# Nanobody design review: a Bacillota transcriptional regulator

Target, a transcriptional regulator from Bacillota (possibly a single domain): MTTTNQGFEIIQDIMKLRWIPEILMTISMGYSNYSDILNHIEGLSHTELNRKLALLTEKKAIIKESDHIRSGYILTDFGSDLEHIFKHFLDIAEKYEPLLAK

Starting nanobody, numbered sequentially along the chain: QVQLAETGGGLVQPGGARTLSCAASESVTKFVALGWYRQAPGKPRELVAEIKDNGREVYGDSLKGRFTISRDNAANTVNLQMNNLAPEDTALYYCNAVLVSGDFLYDYWGQGTQVTVSS

Computed backbone of the complex, before any changes:
């Protein structure tokens, strides 16, 4: 049995990178412009954010909207699904913290 | 066009201290982030410290406590205080400033100032 295919590998590669969960969740919360995202995530440097936004854009998890009404990043359907997976990871981590922290 | 000028580099003995200063050609209050990076021979450029426009600071791994970044709005500088320097801190130190204007991000770099810690 194999679970490996191109789509699965792409998702694995994205999900294991530093800062990806925080960035996706921050955009999901409505922090859409560069400075708001940078300031919301404690410990995140400009260099890391710039690299990760470029990666997420390349992988089509986010897009940059630049119309008159909205200016900034939003999640695509793919990005939103990734963000939901991370929220579930957080729920599991909280629920099982007493077992895992030993 | 933003220009950044680093000063304060030079030769220092192990255990010594040094302050680097970066003068900006624009008001430092315009930038979403101001920072210091370094590059030693044969190594990639790495973060030393960054100060965000909300005043929060980010430090490279293992540098917090020894290095302190500050912004001086009146002098229009961003400064890096380095304490307890070791040969591993020998590098070319670059000032960085980040401007966001509308949809565009502008990333400015100085020419760098060399800090050499004798072994």

Every structure and outcome here reflects a computational prediction, not a laboratory measurement.

## Step 1: D53G+N54R+V98P+L105N

Once D53G+N54R+V98P+L105N was made, the binder was predicted to grip the target far more loosely than the starting design, which remained the running best. In CDR2, D53 had hydrogen-bonded to target N39 and N54 had rested against it. In CDR3, V98 and L105 had met target H46, with L105 also reaching target Y34. No reliable pose emerged, and blame could not be divided among the substitutions.

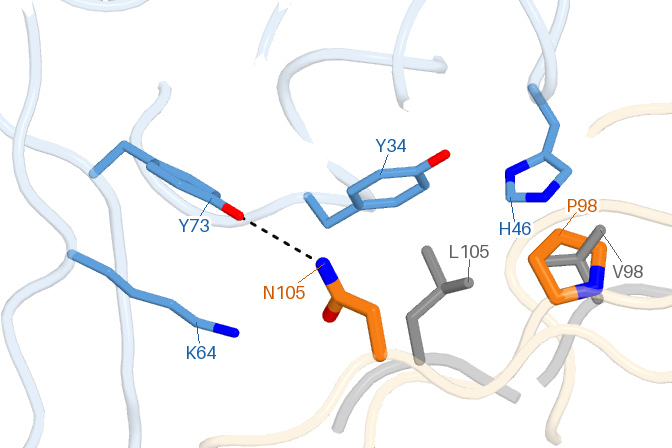
L105N and V98P near target Y34, H46, K64 and Y73, with old side chains gray, new ones orange and target residues blue. The close-ups each come from a single predicted structure, whose polar contacts are dashed; some don't hold up in repeat predictions, and the text doesn't count them.

## Step 2: A33V+V100E+D107E

Modeling suggested that, upon A33V+V100E+D107E, the binder roughly retained its affinity, so the running best stood. V33 in CDR1 packed against target H46, which alanine had only grazed. In CDR3, E100 added hydrogen bonds to target S35 and the Y34 and S35 backbone, while E107 kept aspartate's bond to target H46. Binder L105 lost contact with that histidine, possibly offsetting the gains.

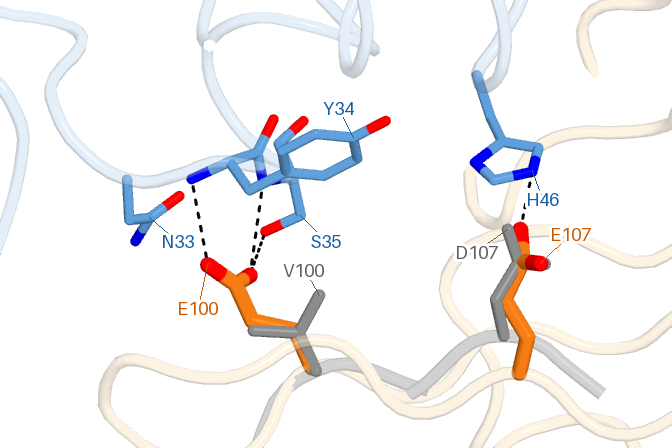
V100E and D107E beside target N33, Y34, S35 and H46.

## Step 3: R56Q+G102R+D107E

All told, the R56Q+G102R+D107E variant was predicted to bind more strongly, and it became the running best. R56 in CDR2 had merely brushed the target, whereas Q56 hydrogen-bonded to the target's N39 backbone and lay against its E42. R102 in CDR3 only skimmed target S71, and E107 preserved the bond to target H46. Position 56 changed most visibly, though its effect was not isolated.

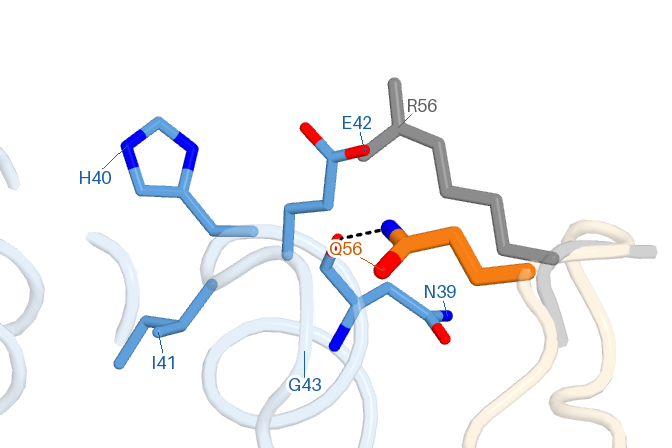
R56Q beside the target segment from N39 to G43.

## Step 4: D53N+N54D+D103L+F104Y

With D53N+N54D+D103L+F104Y, the binder was expected to bind far less avidly, and the variant was dropped. No dependable pose was found. Both CDR2 residues had engaged target N39, while F104 had no stable contact. D103 in CDR3 had hydrogen-bonded through its backbone to target K64 and also bonded to target S71. Leucine lacks a polar side chain, making it one plausible cause.

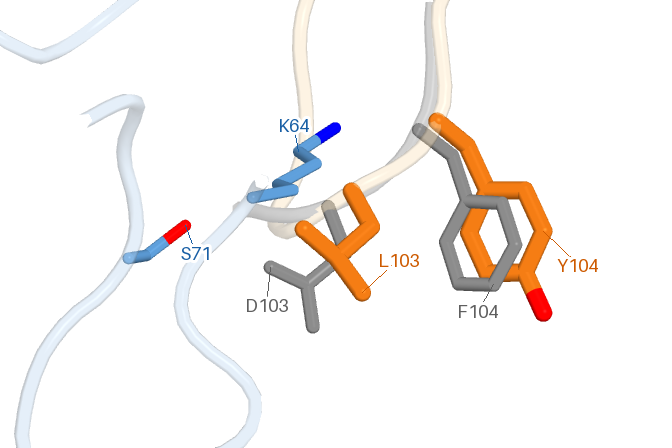
D103L and F104Y, overlaid on the earlier design's pose, near target K64 and S71.

## Step 5: D103Q

D103Q was logged with worsened predicted affinity and was not kept. Glutamine retained the backbone hydrogen bond to target K64 but lost the bond to target S71. A short carboxylate apparently suited that serine's hydroxyl better than a longer, neutral amide.

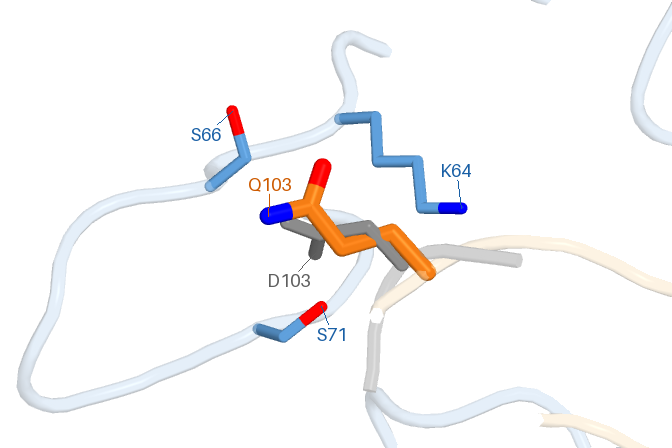
D103Q beside target K64, S66 and S71.

## Step 6: Q56N+R102G+E107D

Once Q56N+R102G+E107D was made, the modeled grip was about as tight as that of the running best, which stayed in place. N56 still met target E42 but lost the bond to the target's N39 backbone. The two reversions left contacts unchanged. This hinted that step 3 owed more to replacing R56 than to that particular hydrogen bond.

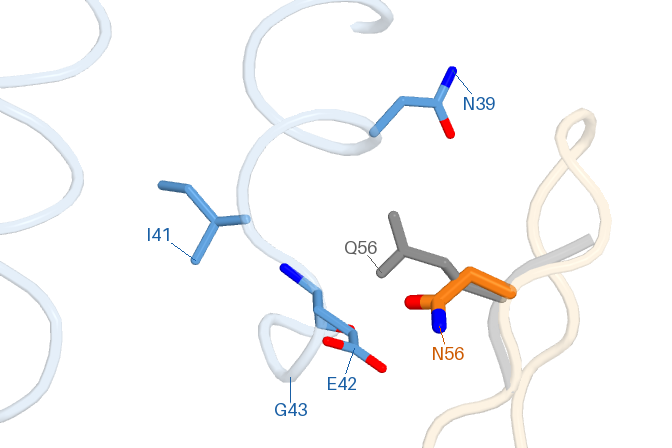
Q56N beside target N39, I41, E42 and G43.

## Step 7: V32I+A33V+D53N+L99K

Modeling suggested that, upon V32I+A33V+D53N+L99K, the binder gained affinity, making this the running best. In CDR1, I32 packed against target Y34 where valine had met S35, and V33 maintained contact with target H46. N53 kept the hydrogen bond to target N39. Position 99 made no lasting contact either way, and binder V100 lost touch with target Y34. The larger CDR1 side chains may have fitted more snugly, but none was tested alone.

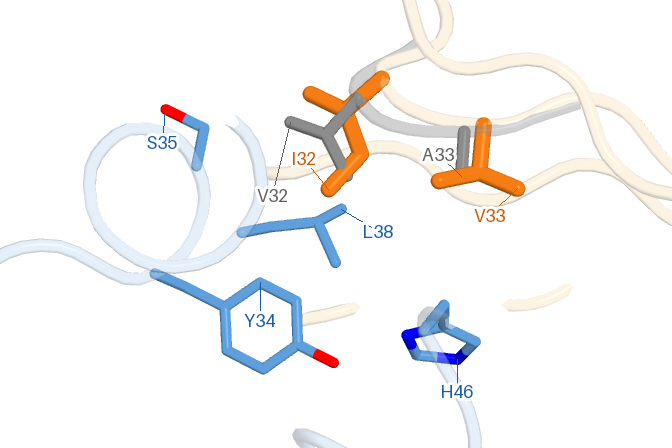
V32I and A33V beside target Y34, S35, L38 and H46.

## Step 8: E50F+N53S+L105F

All told, the E50F+N53S+L105F variant was predicted to bind far more weakly and was discarded without a credible pose. E50 in CDR2 had touched target S45 and hydrogen-bonded to the target's H46 backbone, a bond phenylalanine's side chain cannot make. The contacts of N53 with target N39 and L105 with target Y34 were also at stake, leaving the cause unresolved.

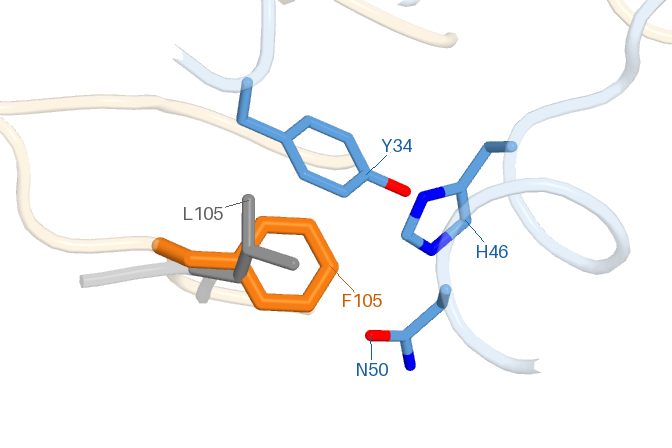
L105F, overlaid on the earlier design's pose, near target Y34, H46 and N50.

## Step 9: N54Y

With N54Y, the binder was expected to bind far less avidly, so asparagine stayed. Tyrosine still rested against target N39, but binder Q56 lost its bond to that residue's backbone. Since step 6 had tolerated the same loss, the contacts did not fully explain the drop. The bulky ring may have disturbed CDR2.

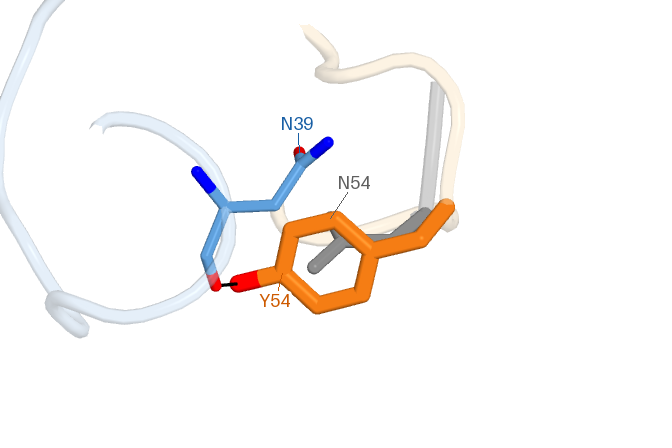
N54Y beside target N39.

## Step 10: V33Q+N54T+L105F

V33Q+N54T+L105F was logged with greatly worsened predicted affinity and set aside. The replaced residues had packed against target H46, N39 and Y34, respectively. Added polarity, branching or bulk could each have disrupted that fit, but no trustworthy pose showed how.

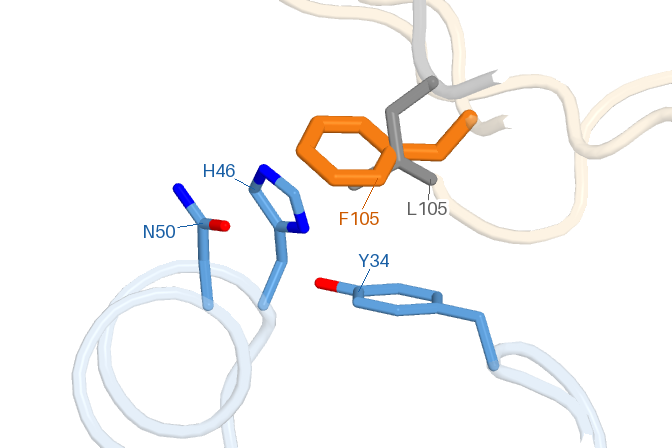
L105F near target Y34, H46 and N50.

## Step 11: V33I

Once V33I was made, the computed grip was far looser than that of the running best, so valine stayed. Isoleucine kept the contact with target H46 and added one with target L38. The contacts alone did not explain the decline, though the extra carbon may have crowded a space that valine already filled.

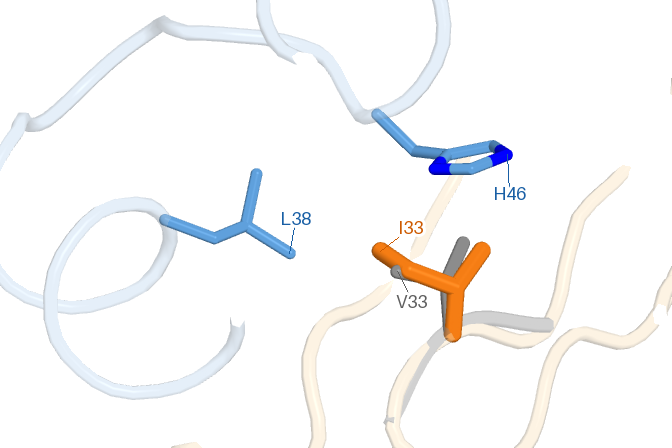
V33I beside target L38 and H46.

## Step 12: K52I

Modeling suggested that, upon K52I, the binder lost much of its affinity, and the substitution was rejected. K52 in CDR2 had lain against target L38 and hydrogen-bonded to the backbone of target L38, I41 and L44. Lysine's charged tip suits the exposed carbonyls at the end of a helix. Isoleucine offered no such donor, which probably explained the lack of a convincing pose.

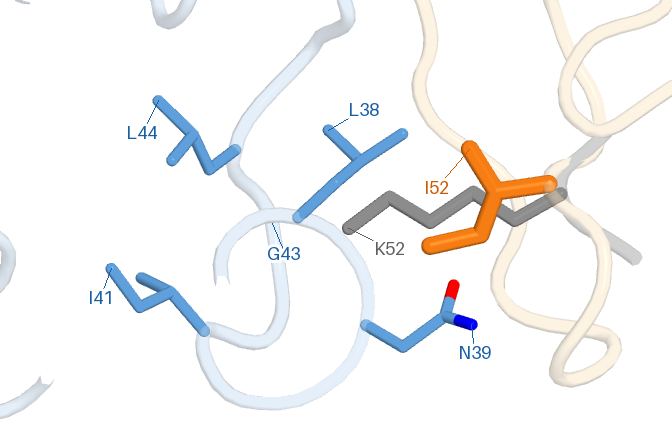
K52I, overlaid on the earlier design's pose, near target L38, N39, I41, G43 and L44.

## Step 13: K52W+N54V+Q56R+D103T

All told, the K52W+N54V+Q56R+D103T variant was predicted to bind far more weakly and was not retained. It had no reliable pose. Besides removing the lysine, it altered residues touching target N39, E42, K64 and S71. After step 12, the loss of K52 seemed sufficient, though the others may have contributed.

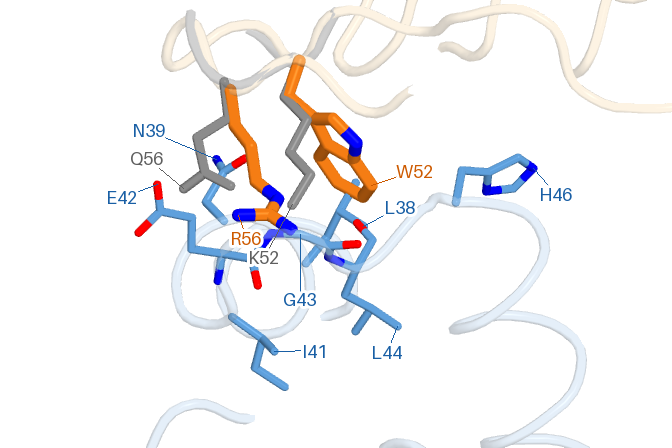
K52W and Q56R, overlaid on the earlier design's pose, near target L38, N39, I41 to L44, and H46.

## Step 14: D103Y

With D103Y, the binder was expected to bind far less avidly, and the running best held. No dependable placement remained. A large ring probably could not reproduce aspartate's compact, polar fit beside target K64 and S71.

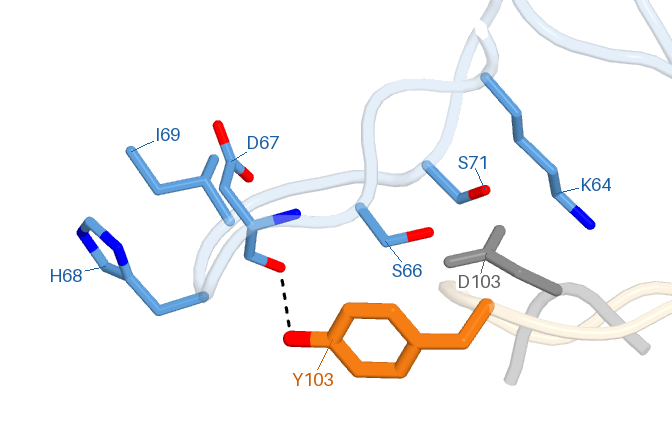
D103Y near target K64, S66 to I69, and S71.

## Step 15: L105F

L105F was logged with worsened predicted affinity, so leucine stayed. Phenylalanine met target H46 and N50 instead of Y34, and binder Q56 lost contact with target E42. Leucine's fit against the tyrosine seemed preferable. The loss was milder than in steps 8 and 10, suggesting that their other substitutions also hurt.

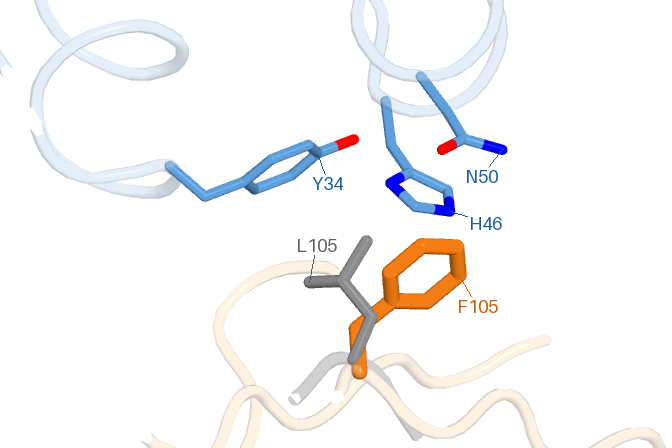
L105F beside target Y34, H46 and N50.

## Step 16: D103P

Once D103P was made, the predicted grip was far looser than that of the running best, and the variant was dropped without a credible pose. Proline lacks both a backbone NH and a polar side chain, and it constrains the loop. It likely compromised the bonds to both target K64 and S71.

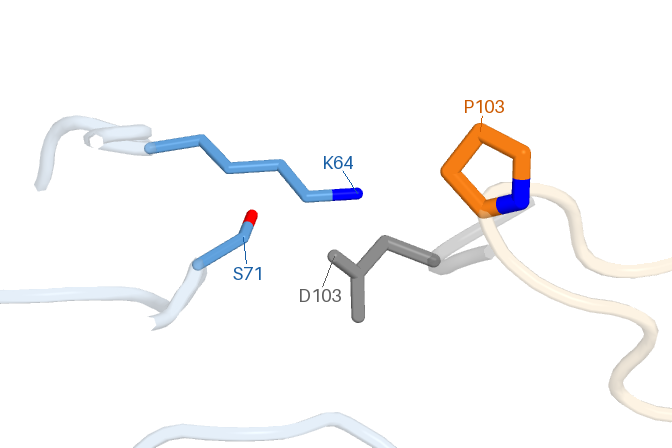
D103P, overlaid on the earlier design's pose, near target K64 and S71.

## Step 17: I32V+Q56H+E107D

Modeling suggested that, upon I32V+Q56H+E107D, the binder lost affinity, leaving the running best unchanged. V32 met target S35 instead of Y34. H56 stayed against target E42 but lost the N39 backbone bond, and D107 bonded to target H46 without packing against it. Binder K52 gained a bond to the target's E42 backbone, apparently too little to compensate.

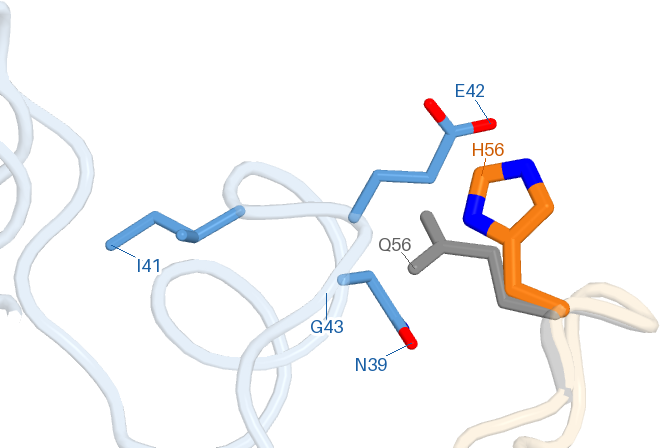
Q56H beside target N39, I41, E42 and G43.

## Step 18: V100E

All told, the V100E variant was predicted to bind more strongly and became the running best. V100 had no stable contact, whereas glutamate hydrogen-bonded to target S35 and the target's Y34 backbone. A carboxylate suits the start of a helix, where backbone NH groups are exposed. Binder I32 also gained contact with target S35, and R102 bonded to the target's D67 backbone. The neutral result in step 2 suggested that the benefit depended on the accompanying residues.

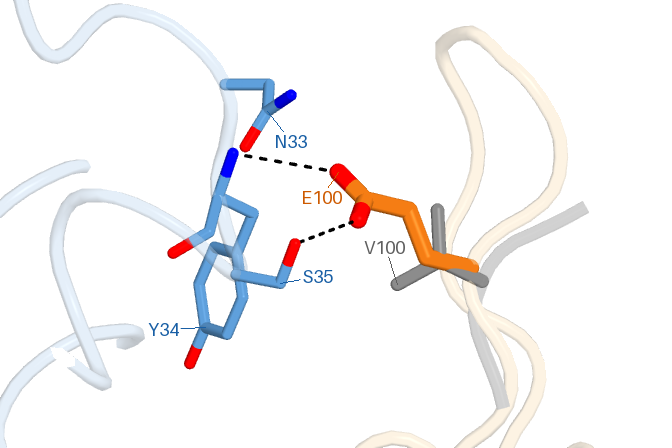
V100E beside target N33, Y34 and S35.

## What this target wants from a binder

The best design overall carried the substitutions from steps 3, 7 and 18, V32I+A33V+D53N+R56Q+L99K+V100E+G102R+D107E. It had a confidently modeled interface and was predicted to bind far better than the starting design.

Final sequence: QVQLAETGGGLVQPGGARTLSCAASESVTKFIVLGWYRQAPGKPRELVAEIKNNGQEVYGDSLKGRFTISRDNAANTVNLQMNNLAPEDTALYYCNAVKESRDFLYEYWGQGTQVTVSS

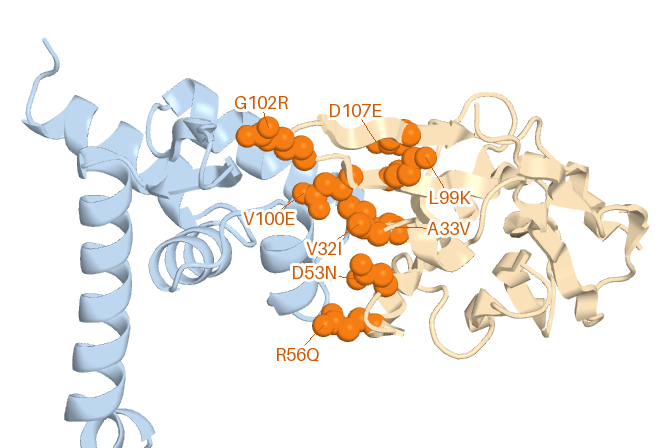
The final complex, with the target pale blue, the binder pale orange and side chains differing from the start shown as orange spheres.

The predictions favored polar anchors on the binder: lysine at 52 for the backbone of target L38, I41 and L44, aspartate at 103 for target K64 and S71, and glutamate at 100 for target Y34 and S35. Around target N39 and E42, the favored designs carried amides at binder positions 53, 54 and 56. Binder E50 and an acidic residue at 107 bonded to target H46, and framework Y37 bonded to target T47, although none was tested alone.

For packing, the predictions favored modest aliphatic side chains, with binder I32 and L105 against target Y34 and binder V33 and V98 against target H46. They argued against replacing K52 or D103, enlarging V33, or placing aromatic rings at binder positions 54 and 105.